Minibinder variants against an RNA 3'-terminal phosphate cyclase-like protein from Neoptera

Target sequence: MKPPLNHVLEYEGMLKKFILIDDGLELKVAKRGMAPEGGGEVRFKCPVRRTLKPVHLIDNGKINRVRGTVYAVRVSPAIANRVVDSAKGILLQFLPDIYIYTDHNKGAKSGKSPGFGVCLVAQTTNGVYYTAEAVSNPSGSTEAPSVPEEVGKLAAFRLLEEIYRGGCVDSTYQSLATVLMALAPKDVSKYLMGPLSPYTIQCLRHIKDFFGLTFKLETHKKTEDEEELNFGGPKVLTSCIGVGYINYSKKTI

Starting binder, 94 residues: SNGNDYFLRLIRILIHIGILPFVLGSIFDDDEDYSSKIVISWPEDDDDPDSELWYNVVVDIDYDAKENTVEVTGRQGGLVPKDMTDEEILELMN

Computed backbone of the complex, before any changes:
């Protein structure tokens, strides 16, 4: 059984918050590839929708499971086990319910590059996802060969950093969330985020330039309970009134 | 520059293109299937636009009029010469 693609799972989860009816939404990995030869394939299927819905995402919940996949292409299976053990060794100190799968690939497509890596996803009780990954140095590079234990630890630390940043969206998908908020109906949407990335800040400028829409950004002040019980750093509550975009077909106007 | 992040780029490209079903309804005709292909490429060394070899992704966009659905498929190619045209890449990926 092949585990789900972690970034795909996060995107699908986020998108479903903006869609009233999600029948026919599908996101799957058909093939996994490695640099430099590639060969991966991903499919995203989605029904056409006229409108999005506003969102009210202000409570990320608590981490209740961690899943991941270590993938190994044209390398010893023992390397994958070393990556799993090293990542779990870090994560077990902080997070519950950790299962990291292995996915071994060899030989079938000539020209595939050897390598290994790991993708990790943490899920909260409120359907929020945080993802992180690390990969070995590319075959033929001038860099020292990657140590499996260091790759596993790096991915684990990156996941803990995303969880610390927190919010209701991973730092990678902040900007896309703001785009969907802007296109939502003329009603208030709220989305709690961690520190805004440079990409997200630039995205907000473009939204203002193109739509005339200005987001409200509020620093989220921690309560005493959050400071004692909350696993994370500073937050920004983003909010806006969407432009009310309606996705008309040529035949329905 | 750090490692084999090529597959992650495919994922990000698909995710950003995956907004199309929500914003481009005027392009899709309810009675007619539609297909399009996009080639997206970038240098092997992100810091060197003169790299001799480039990564590529072919994105297939397919609209099914009967189901009123869009399917976006990202297919990861291998490294190709800088001067390979999109048409040549598409033929290679067929």
């Amino acid at each position: 059984m092949k585990p789900p693609l972690n970034h795909v799972l996060e995107y699908e989860g986020m998108l479903k918050k903006f869609i009233l009816i999600d029948d026919g939404l599908e996101l799957k990995v058909a093939k996994r590839g490695m640099a430099p030869e590639g060969g991966g394939e991903v499919r995203f299927k989605c029904p056409v929708r006229r409108t999005l819905k506003p969102v009210h995402l202000i409570d990320n919940g608590k981490i209740n499971r961690v899943r991941g996949t270590v993938y190994a292409v044209r390398v010893s299976p023992a390397i994958a086990n070393r990556v799993v053990d090293s990542a779990k060794g870090i994560l077990l100190q902080f997070l519950p319910d950790i299962y990291i799968y292995t996915d071994h690939n060899k030989g079938a497509k000539s020209g595939k590059s050897p390598g290994f890596g790991v993708c990790l996803v943490a899920q909260t009780t409120n359907g929020v996802y945080y993802t992180a990954e690390a990969v070995s140095n590319p075959s033929g590079s001038t860099e020292a060969p990657s140590v499996p234990e260091e790759v596993g630890k790096l991915a684990a630390f990156r996941l803990l950093e995303e969880i610390y940043r927190g919010g209701c969206v991973d730092s990678t998908y902040q900007s896309l969330a703001t785009v969907l908020m802007a296109l939502a109906p003329k009603d208030v949407s709220k989305y709690l985020m961690g520190p805004l990335s440079p990409y997200t800040i630039q995205c907000l400028r473009h939204i203002k330039d193109f739509f005339g829409l200005t987001f409200k950004l509020e620093t989220h002040k921690k309560t005493e309970d959050e400071e004692e019980l909350n696993f994370g750093g500073p937050k920004v509550l983003t909010s806006c009134i969407g432009v009310g975009y309606i996705n008309y077909s040529k035949k329905t106007i | 520059s750090n490692g084999n992040d090529y597959f992650l780029r495919l994922i990000r490209i698909l995710i950003h293109i995956g907004i199309l079903p929500f914003v481009l309804g005027s392009i899709f005709d309810d009675d007619e299937d539609y297909s399009s292909k996009i080639v997206i490429s970038w240098p092997e060394d992100d810091d060197d636009p003169d790299s001799e070899l480039w990564y590529n992704v072919v994105v297939d966009i397919d609209y099914d009029a009967k189901e009123n659905t869009v399917e976006v498929t990202g297919r990861q190619g291998g490294l190709v010469p800088k001067d390979m045209t999109d048409e040549e890449i598409l033929e290679l990926m067929n």

The binder's first helix lies across a largely nonpolar target surface that includes Y11, L15, V42 and L180. Its third strand pairs with the target backbone from G40 to V48, and the loop after the helix meets target residues N247 to K251. All structures and binding outcomes here come from computational predictions of the complex, not from measurement.

The first step, F22M+G78P, outperforms the start in silico and becomes the current lead. M22 gives up the ring's packing against target L15 and L52 but adds backbone hydrogen bonds to R49 and N247. P78 rests against target E37, where glycine made a backbone bond. A flexible methionine may let the helix end settle better, though either change could be responsible.

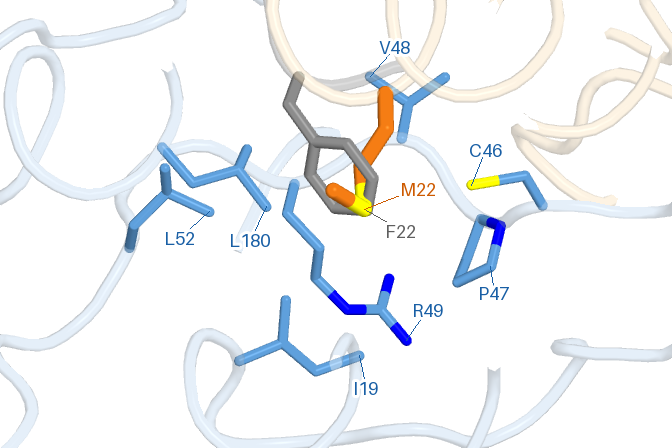
F22M near target I19, C46, R49 and L52, with the old side chain gray, the new one orange and target residues blue. These views use one predicted model apiece and draw its polar contacts as dashes; a bond that most other predictions lack is treated as absent in the text.

With L8M+I15E+L79P, predicted affinity falls. E15 hydrogen-bonds to target Y173 but loses isoleucine's contact with F44, and a carboxylate is probably costly in such nonpolar surroundings. M8 loses target H7 and a backbone bond to E133, while P79, lacking an amide hydrogen, no longer bonds to target P36.

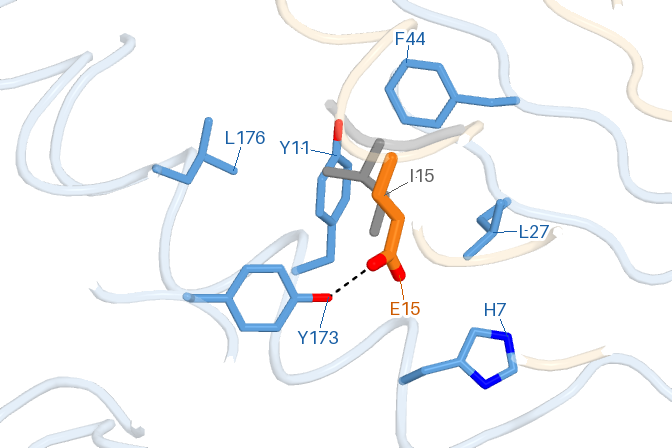
I15E among target Y11, F44 and Y173.

Y6R+F7L+G77E underperforms the current lead in silico. F7 sits against target V29, R32, V42 and Y71, whereas leucine makes only a backbone bond to E133. Binder positions 6 and 77 merely graze the target before and after, so losing the ring is the likeliest cause.

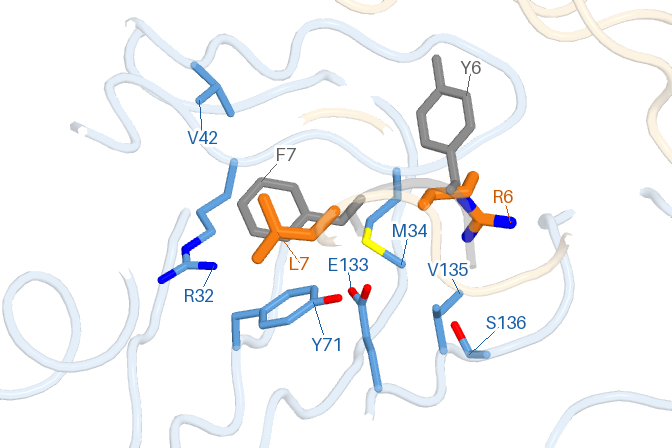
F7L and Y6R with target R32, V42, Y71 and E133.

R12L+T73E+R75Y lowers predicted affinity. L12 adds target H7 and Y173 to arginine's contact with T172, while binder H16 loses Y173. On the strand, E73 loses target E41, perhaps through charge repulsion, and Y75 keeps it. Binder E71 also gains a salt bridge to target R43, so the contacts give no clear explanation.

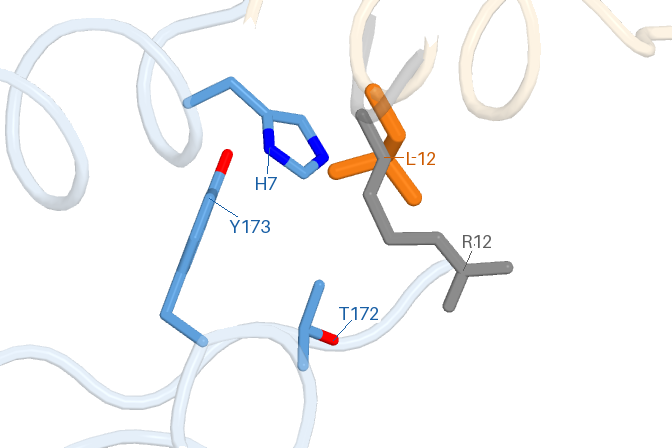
R12L beside target H7, T172 and Y173.

H16F+V23I+L53Q leaves predicted affinity about level, and the current lead stays. Position 16 trades target Y173 for L176, and position 23 trades target L52 for L183 while losing a backbone bond to N247. One patch of packing seems to stand in for another. Position 53 has no lasting target contact in either form.

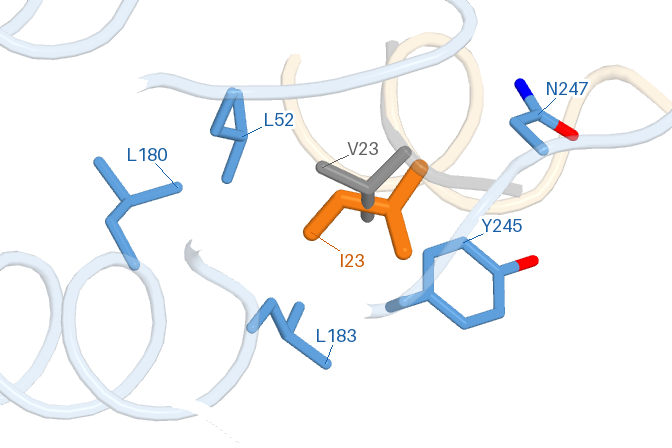
V23I among target L52, L183, Y245 and N247.

Predicted affinity drops with G3E+G18R+Q76S, and the binder shifts on the target. S76 keeps glutamine's hydrogen bonds to target G39 and G40 but loses its packing. G18 lies close to target F44 and C46, where arginine finds no stable contact and may be too bulky. Position 3 stays out of the interface.

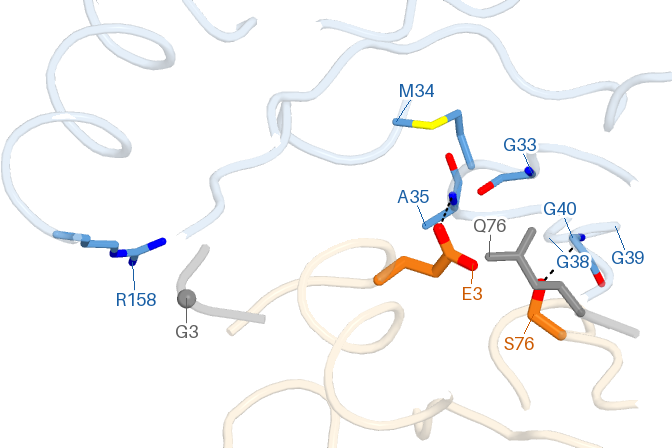
Q76S and G3E with target G38, G39, G40 and R158.

F7I+N68T underperforms by a wide margin in silico, and the binder can no longer be placed reliably. In the current lead, F7 supplies ring packing around target V29 and V42, while N68 hydrogen-bonds to the backbones of target V48 and K251. Disturbing either anchor could explain the result.

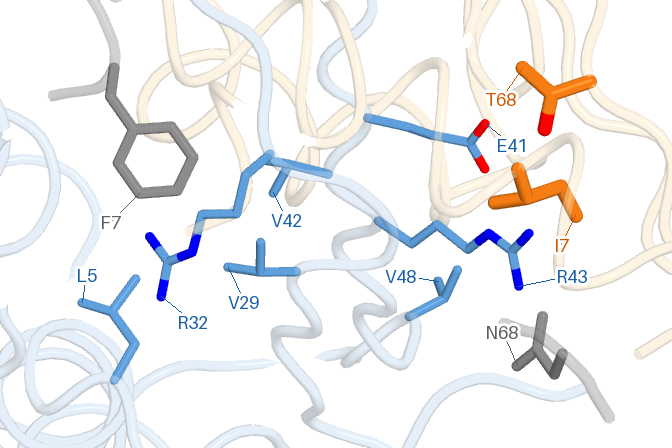
F7I and N68T laid onto the current lead's pose, near target V29, R32, V42 and V48.

For D30W+N68Y, predicted affinity falls steeply, again without a trustworthy model of the complex. Tryptophan cannot reproduce the salt bridge from D30 to target K250, and both new rings would have to fit near target K251. Lost charge pairing and crowding are both plausible.

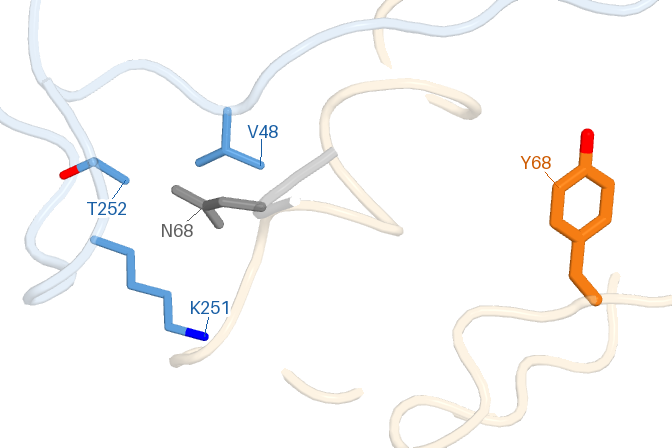
N68Y overlaid on the current lead's pose, beside target V48, K251 and T252.

I19A+V23I roughly matches the current lead in silico and is not kept. Alanine retains target L176 but no longer reaches L15. I23 adds target L183 while keeping L52 and its backbone bonds. A small loss and a small gain in packing may cancel, or neither may matter much.

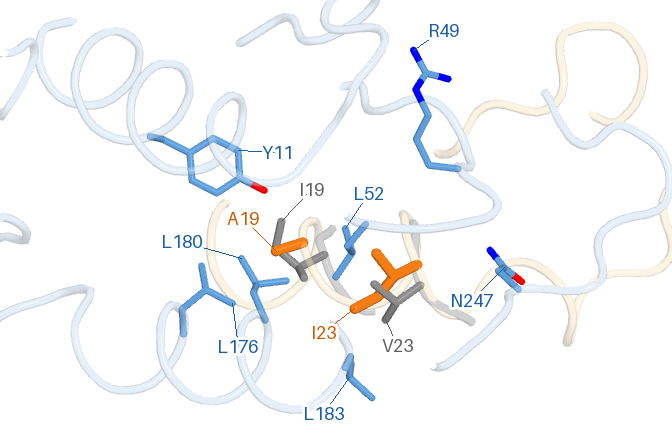
V23I and I19A with target L52, L176 and L183.

D5R+M22V+N68L brings a large fall in predicted affinity and leaves the binding mode uncertain. D5 only brushes target E133, but M22 lies against target I19, C46 and R49, which a short, branched valine may not reach. Leucine also lacks the side-chain amide of N68. Position 68 is common to all three steep falls so far, although none isolates it.

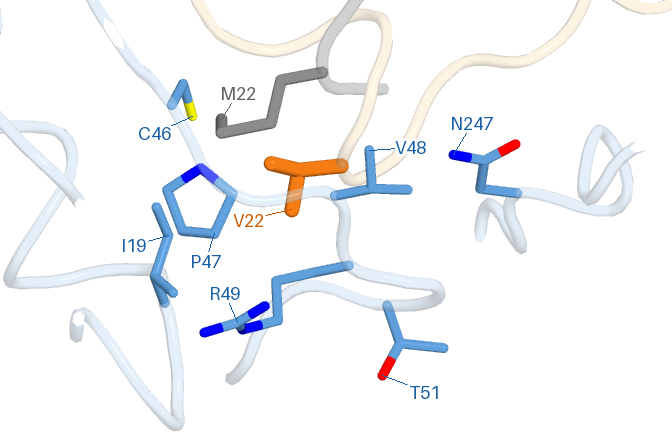
M22V near target I19, C46 and R49.

After H16F+Q76F, predicted affinity is essentially unchanged, so the current lead stands. F16 leaves target Y173 and only skims L176. F76 loses glutamine's side-chain contacts but preserves the backbone pairing with target G39 and G40, suggesting that the main chain matters most here.

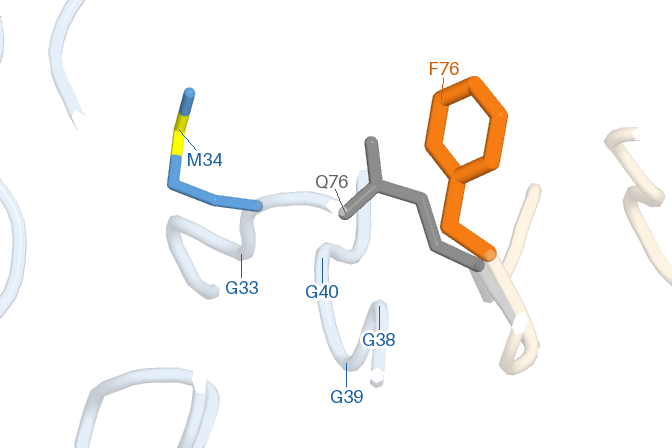
Q76F beside target G38, G39 and G40.

L8M+L14V raises predicted affinity and is carried forward. M8 loses a backbone bond to target E133 but still lies against H7 and E133, and now reaches C119. Position 14 moves its packing from target V42 to F44. Methionine's longer reach may help, but it made no C119 contact in the earlier, unfavorable combination, so the credit belongs to the pair.

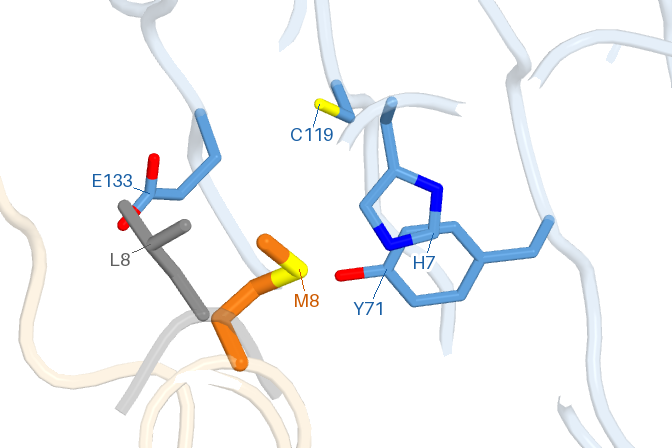
L8M among target H7, Y71, C119 and E133.

D5N+P21L+G25S outperforms the current lead in silico and replaces it. S25 keeps glycine's backbone bond to target N247, adds side-chain bonds to N247 and the R49 backbone, and nestles against V48 and R49. N5 remains against target E133 and V135, giving up a hydrogen bond to Y71 but removing a negative charge beside E133. Like proline, L21 hardly meets target V48. The serine's bonds and reduced repulsion are both reasonable explanations.

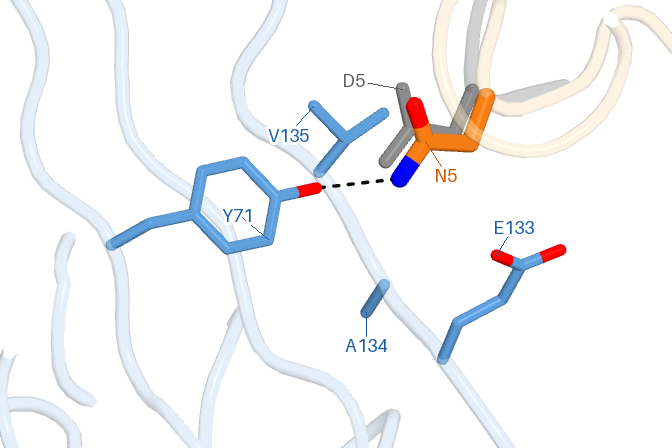
D5N near target Y71, E133 and V135.

With N5T+G74P, predicted affinity falls sharply. T5 keeps target E133 but loses V135. P74 retains a backbone bond to target V42 and adds packing there, so these contacts do not account for the size of the fall. Proline's constrained backbone and missing amide hydrogen may strain the paired strand.

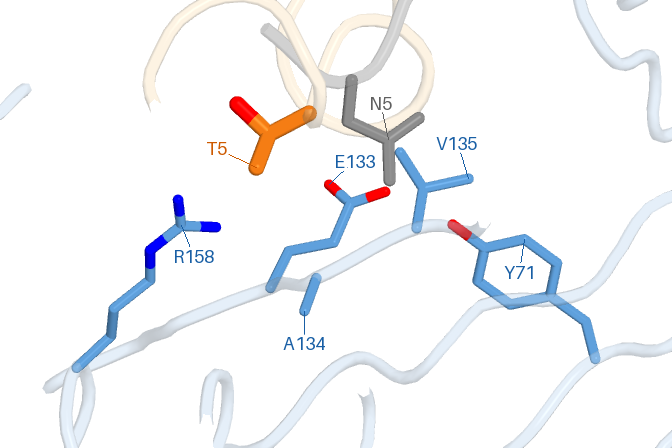
N5T near target Y71, E133 and V135.

The best design is D5N+L8M+L14V+P21L+F22M+G25S+G78P, which far outperforms the start in silico and has a confidently predicted interface.

Final sequence: SNGNNYFMRLIRIVIHIGILLMVLSSIFDDDEDYSSKIVISWPEDDDDPDSELWYNVVVDIDYDAKENTVEVTGRQGPLVPKDMTDEEILELMN

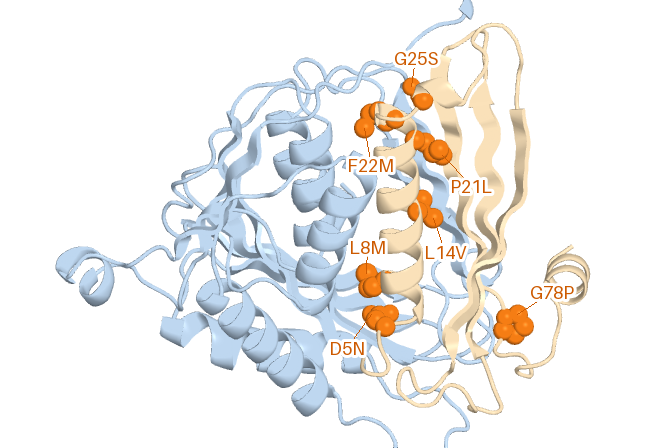
The whole final complex, with the target pale blue, the binder pale orange and side chains that differ from the start as orange spheres.

The predictions favor a binder helix with a nonpolar face: an aromatic F7 against target V29 and V42, aliphatic V14 and I15 toward target F44 and Y11, and flexible methionines at 8 and 22 reaching target C119 and C46. Near target N247 to K251, they favor compact polar side chains, namely S25, D30 and N68. Binder residues 68, 70, 72, 74 and 76 carry the backbone pairing, while positions 16, 23 and 76 appear to tolerate some side-chain variation.

Because the changes come in groups, each single-position preference is an inference. With that limit, the predictions argue against removing the ring at 7, putting charge at 15 or bulk at 18, replacing N68, and placing proline within the paired strand.